# Minibinder designs against a cytochrome c domain

The starting design is an 87-residue helical minibinder that rests its second and third helices against the target, a cytochrome c domain-containing protein from Gammaproteobacteria.

Target sequence: MPDPAQIELGGQLYFQMCRQCHGPELQSSGAGSFDLRQFPPDDPQRFRESVMHGKNDGMPAHDDILTNEDVDALFAYVVATQQARQARKP

Starting binder: MSRADEVAEKLAREANEYERKLKENGKFDRRTERIIKRFRKALKTYDKIELKFFSMYVANVALYVGLMTEEEHEEFMKNAEELLKLL

Binder helix 2 lies along the target loop bearing D64 and I65 and reaches target D70. Helix 3 runs from target G58 and P60 to the helical surface between target Q12 and C21. All structures and outcomes here are predictions, and real binding may differ.

Each design is built from and compared with the reference, the best design so far. Residues belong to the binder unless marked as the target's.

## 1. R34→K, Y57→F, Y64→M

R34 touches target I65, Y57 meets target M17 and hydrogen-bonds to target H62, and Y64 covers target Q12, F15 and Q16. This variant is predicted to be a far weaker binder. It has no reliable placement, so the lost hydroxyl at 57 and lost ring at 64 are only suspects.

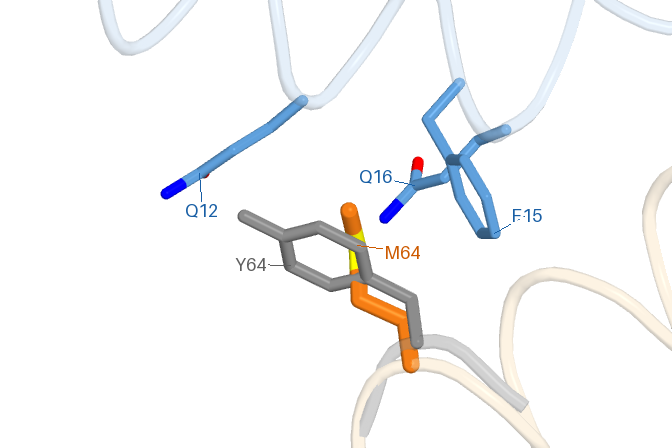
Y64→M beside target Q12, F15 and Q16, with the old side chain gray, the new one orange and target residues blue. Here and below, any dashes link polar atoms that lie close in one sampled model; the text counts only contacts that most of the models share.

## 2. R31→H, V61→E, Y64→S

R31 touches target L13 and I65 and forms a salt bridge with target D70. V61 and Y64 both meet target Q16. It would seem that these swaps leave predicted affinity much lower. H31 finds new hydrogen bonds but loses the bridge, E61 keeps its contact, and S64 loses hold. Giving up both a charge pair and a broad ring probably outweighs the gains.

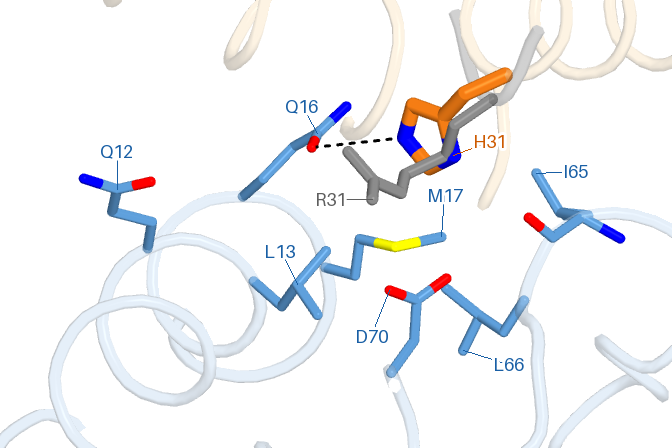
R31→H with target L13, Q16, M17, I65 and D70.

## 3. Y57→E, L63→A

Y57 sits against target M17 and H62, and L63 against target F15. The computed effect is to weaken binding. E57 keeps both partners and a hydrogen bond to target H62, while A63 falls out of contact. Less nonpolar surface is likely buried at both sites.

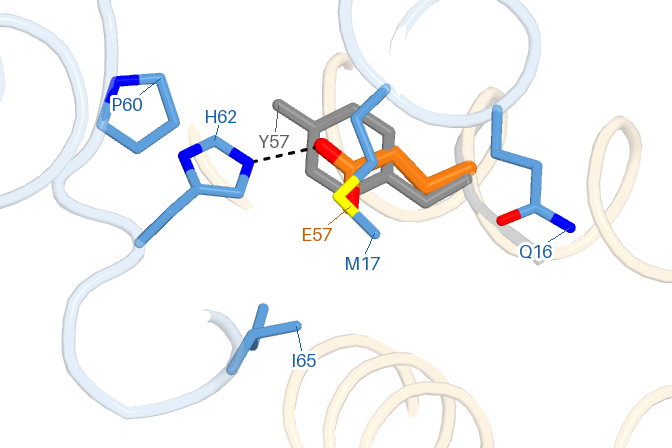
Y57→E near target M17 and H62.

## 4. R30→L, R31→M, Y64→F

R30 has no lasting contact, R31 pairs with target D70, and Y64 spans target Q12, F15 and Q16. As modelled, the swaps make the binder less sticky. L30 stays free, M31 keeps only target L13, and F64 loses target Q16. The missing charge or the shorter ring system could be responsible.

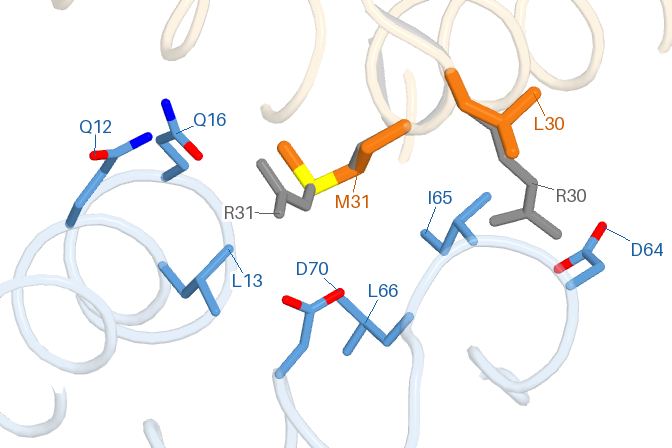
R31→M and R30→L near target L13, D64, I65 and D70.

## 5. R31→L, E50→L, Y64→L

R31 bridges to target D70, E50 grazes target P60, and Y64 lies over the target helix. The set is a predicted setback for binding. L31 keeps only target I65, L50 makes no stable contact, and L64 loses target Q12. Leucine apparently lacks the charge and reach needed.

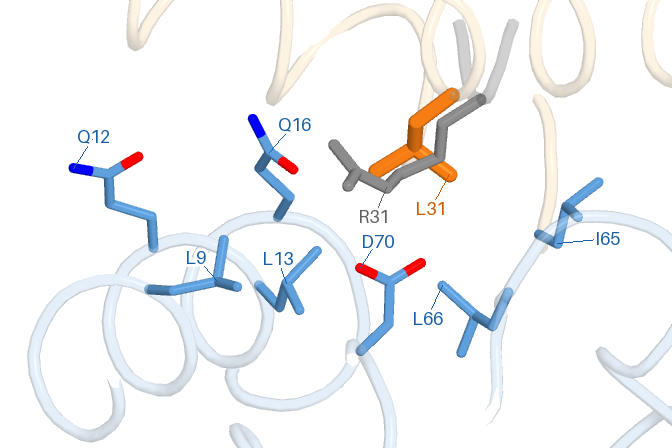
R31→L near target L13, I65 and D70.

## 6. I35→M, F53→H

I35 touches target M17 and I65, and F53 lies along target G58, M59 and P60. The variant is computed to be neither stronger nor weaker, and the reference stands. M35 keeps both partners and H53 only target P60, so the rest of that loop contact may matter little.

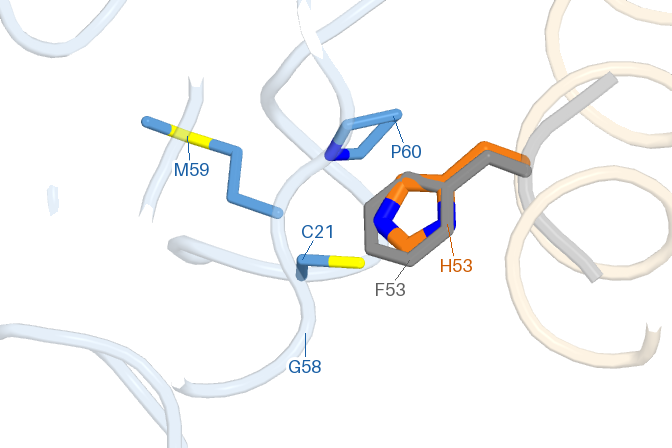
F53→H beside target G58, M59 and P60.

## 7. Y64→W, L84→V

Y64 covers target Q12, F15 and Q16, while L84, in helix 4, is off the interface. These swaps appear to leave predicted affinity higher, and both enter the reference. W64 keeps the same partners and V84 has none. The larger indole plausibly covers the patch better, although the swaps are not separated.

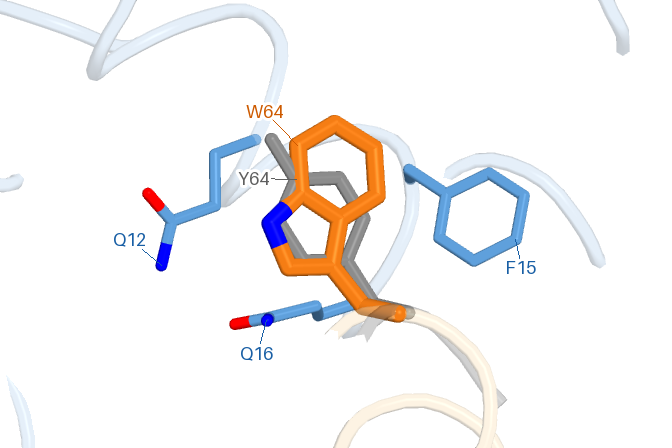
Y64→W against target Q12, F15 and Q16.

## 8. R34→L, F54→Q

R34 and F54 both lean on target I65. The pair is expected to weaken binding. L34 holds the contact, but Q54 only brushes it. A polar amide at 54 is probably a poor neighbour for isoleucine.

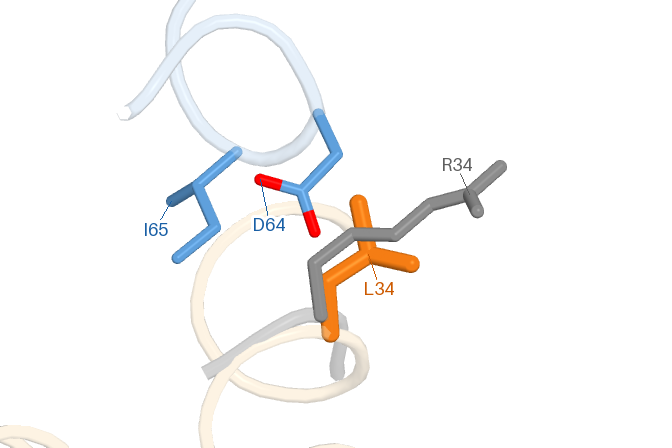
R34→L beside target D64 and I65.

## 9. R31→H, E50→D, Y57→L

R31 now touches target L13 and L66 and bridges to target D70. E50 skims target P60, and Y57 bonds to target H62. These swaps render the binder far less sticky in the prediction, which settles on no clear complex. Removing polar links from both helices at once may be the cause.

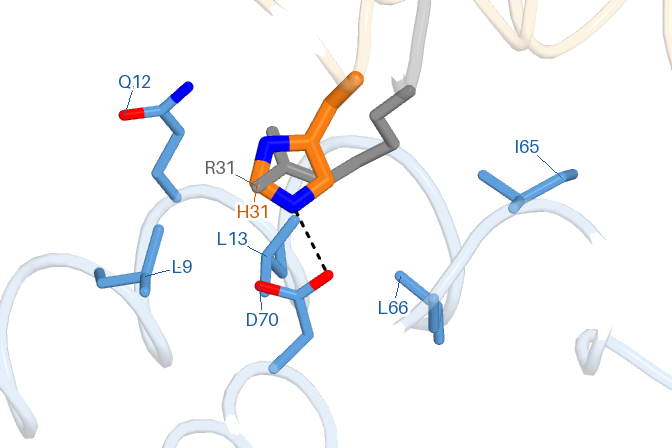
R31→H near target L13, L66 and D70.

## 10. L22→F, M56→I

L22, in helix 1, is away from the target, and M56 touches target Q20. The pair is a neutral change for predicted binding and is not kept. F22 stays clear and I56 retains the contact. Y57 gains a hydrogen bond to the target M17 backbone, and N60 shifts its backbone bond from target Q16 to F15, without evident benefit.

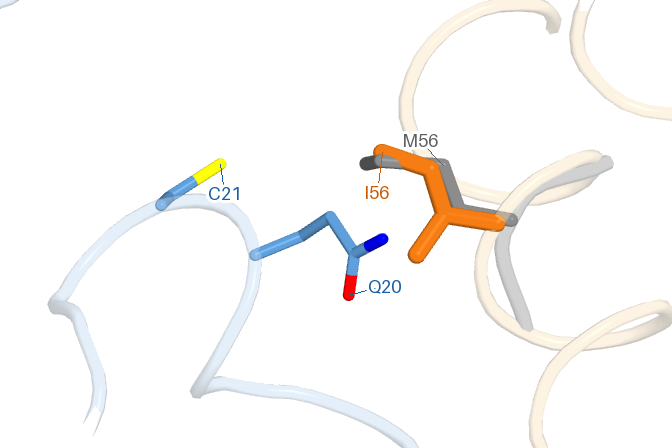
M56→I beside target Q20 and C21.

## 11. E14→L, R34→N, W64→Y

E14 is off the interface, R34 touches target I65, and W64 covers target Q12, F15 and Q16. This variant is modelled as the weaker binder. L14 stays out of contact, N34 trades target I65 for a bond to the target D64 backbone, and Y64 keeps the same partners. The result fits a preference for tryptophan, though N34 may contribute.

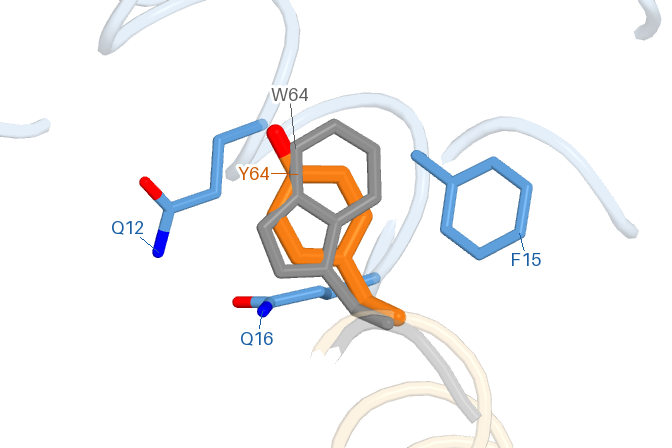
W64→Y against target Q12, F15 and Q16.

## 12. F54→M, M56→I

F54 rests on target I65, and M56 on target Q20. Predicted affinity comes out higher, and both swaps are carried forward. Each keeps its partner, while R31 regains target I65 and N60 moves toward target F15. Since I56 was part of a neutral pair in design 10, the flexible, nonpolar M54 is the likelier contributor, though it is never tested alone.

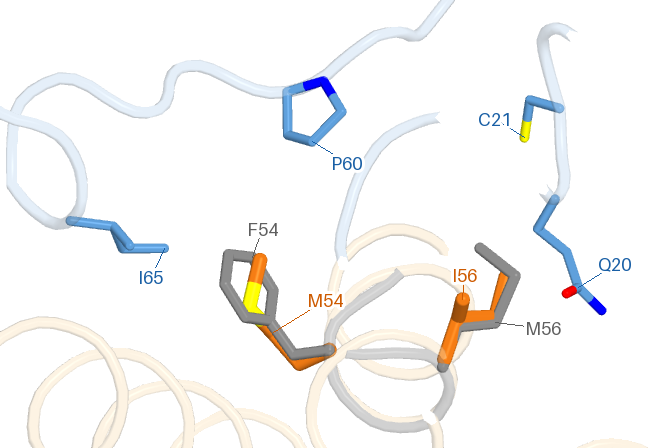
M56→I and F54→M with target Q20, C21, P60 and I65.

## 13. R34→K, V61→L

R34 now lies against target D64 and I65, and V61 against target Q16. The predicted effect is to weaken binding sharply. K34 keeps only target I65. L61 still meets target Q16, but W64 no longer does, so leucine may crowd that spot. K34 also featured in design 1 and cannot be cleared.

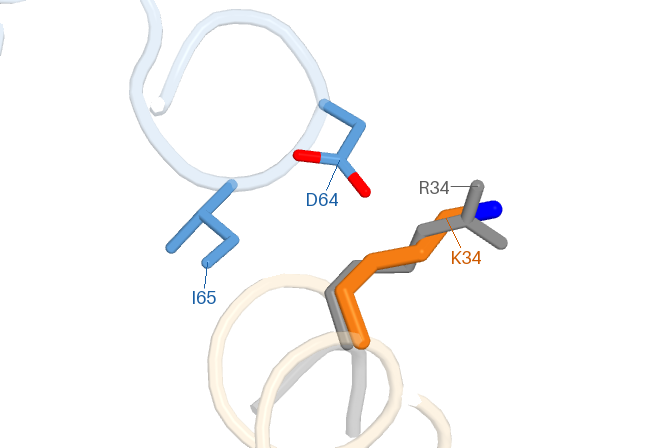
R34→K beside target D64 and I65.

## 14. I56→L, Y57→M, W64→R

I56 touches target Q20, Y57 meets target M17 and H62, and W64 covers target Q12, F15 and Q16. The swaps are expected to make the binder far less sticky. No dependable pose emerges, plausibly because helix 3 loses two aromatic supports together.

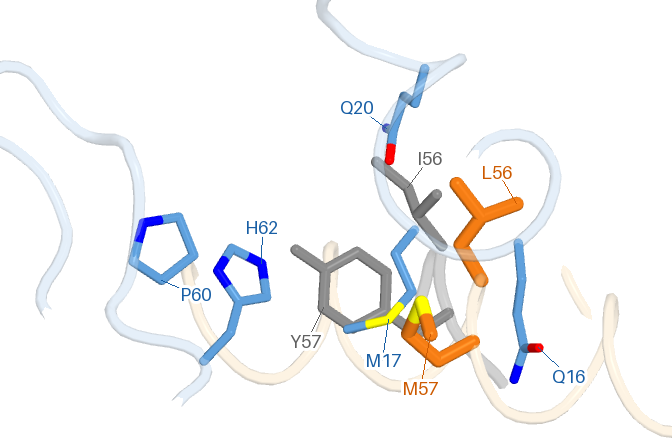
Y57→M and I56→L near target M17, Q20 and H62.

## 15. R34→Q, I49→T, H73→W

R34 contacts target D64 and I65, I49 grazes target G58, and H73, in helix 4, has no steady partner. The set is a predicted improvement for binding and becomes the reference. Q34 and T49 preserve the old contacts, W73 reaches target Q20, and N60 recovers a hydrogen bond to that glutamine. Recruiting helix 4 may explain the gain, but no swap is isolated.

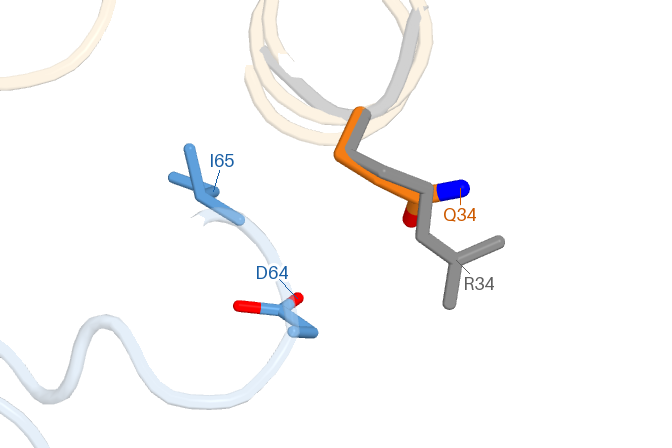
R34→Q beside target D64 and I65.

## 16. R30→Q, F53→W, W73→F

R30 now hydrogen-bonds to the target D64 backbone, F53 touches target G58 and P60, and W73 meets target Q20. This variant is predicted to bind much more weakly. W53 adds target C21 and a bond to the target G58 backbone. However, Q30 and F73 make only glancing contact, and N60 trades target Q20 for R19. Those losses probably dominate, unless W53 is itself too bulky.

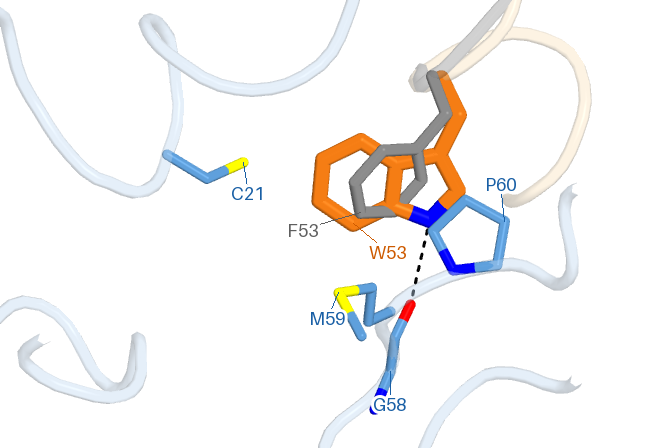
F53→W near target C21, G58, M59 and P60.

## 17. R38→H, N60→I

R38 forms a salt bridge with target D64 and bonds to the target A61 backbone. N60 bonds to target Q20 and the target F15 backbone. The swaps appear to leave computed affinity far lower. H38 keeps a hydrogen bond to target D64 but neither original link, and I60 merely touches target Q16. Dismantling both polar networks is the likely cost.

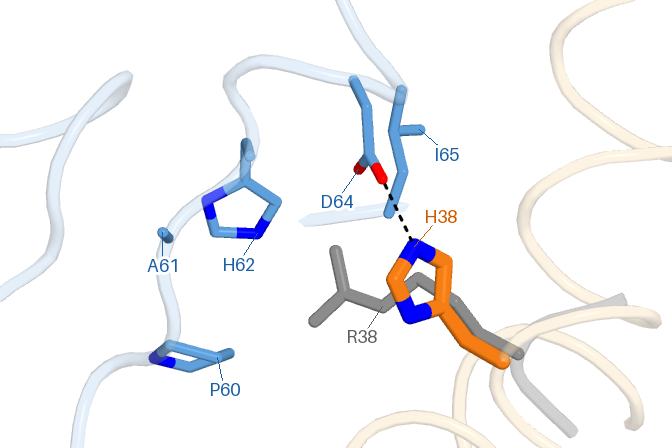
R38→H near target A61, D64 and I65.

## 18. V65→N, V84→L

Neither V65 nor V84 holds a lasting target contact. The pair is predicted to leave binding about as it is, and the reference stays. N65 just brushes target Q16 and L84 remains clear. That restoring L84 seems harmless supports W64 as the useful swap in design 7.

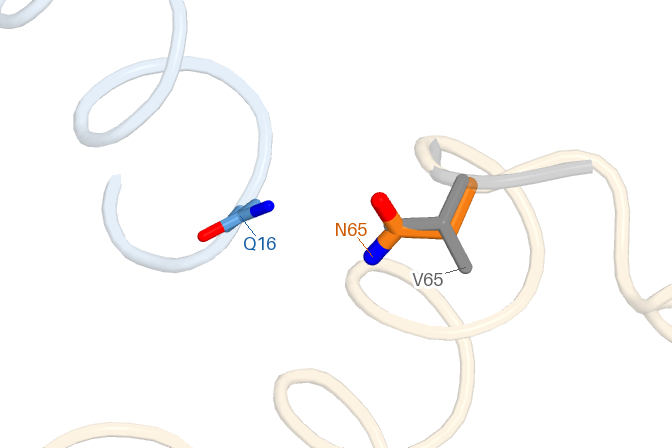
V65→N beside target Q16.

## 19. E50→F, Y57→T

E50 skims target P60. Y57 nestles against target M17 and H62, bonding to the backbone of the first and to the second. The swaps render the modelled binder far less sticky. F50 finds no partner, and T57 loses both bonds, only grazing target Q16, M17 and Q20. Threonine is probably too short to fill the site.

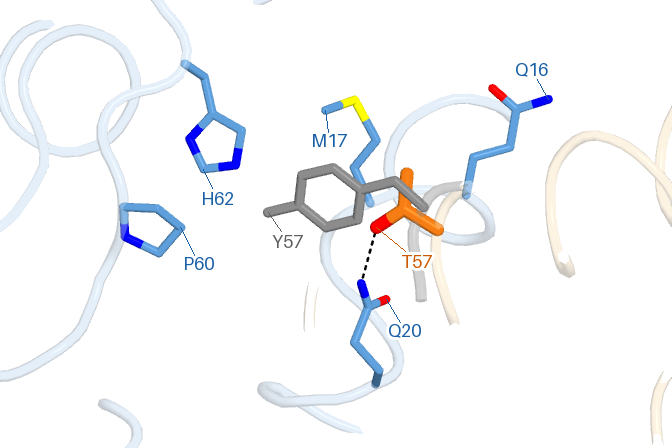
Y57→T near target Q16, M17, Q20 and H62.

## What the predictions favor

The best overall is design 15, which has a confidently modelled interface and is predicted to bind far better than the start. It carries R34→Q, I49→T, F54→M, M56→I, Y64→W, H73→W and L84→V.

Final binder: MSRADEVAEKLAREANEYERKLKENGKFDRRTEQIIKRFRKALKTYDKTELKFMSIYVANVALWVGLMTEEEWEEFMKNAEELVKLL

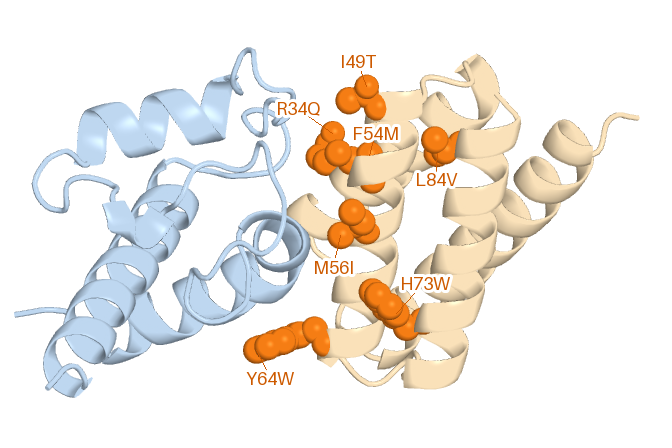
The final complex, with the target pale blue, the binder pale orange and side chains that differ from the start as orange spheres.

Because the swaps came in groups, these preferences are inferences. On helix 2, the predictions favor long, positive side chains facing the target's acids: R31 for target D70 and R38 for target D64. R30 adds a backbone hydrogen bond. Q34 and I35 flank target I65, and the nearby position 54 does better with methionine than with a polar group.

On helix 3, they favor tyrosine at 57 against target M17 and H62, a hydrogen-bonding asparagine at 60, and tryptophan at 64 over target Q12, F15 and Q16. F53, I56, V61 and L63 supply the surrounding nonpolar contact, and W73 extends the interface at target Q20.

The predictions argue against replacing R31 or Y57, since every design that does so fares worse. They also disfavor smaller or non-aromatic residues at 64, removing the polar groups at 38 and 60, and possibly extra bulk at 61. New contacts elsewhere do not appear to repay those losses.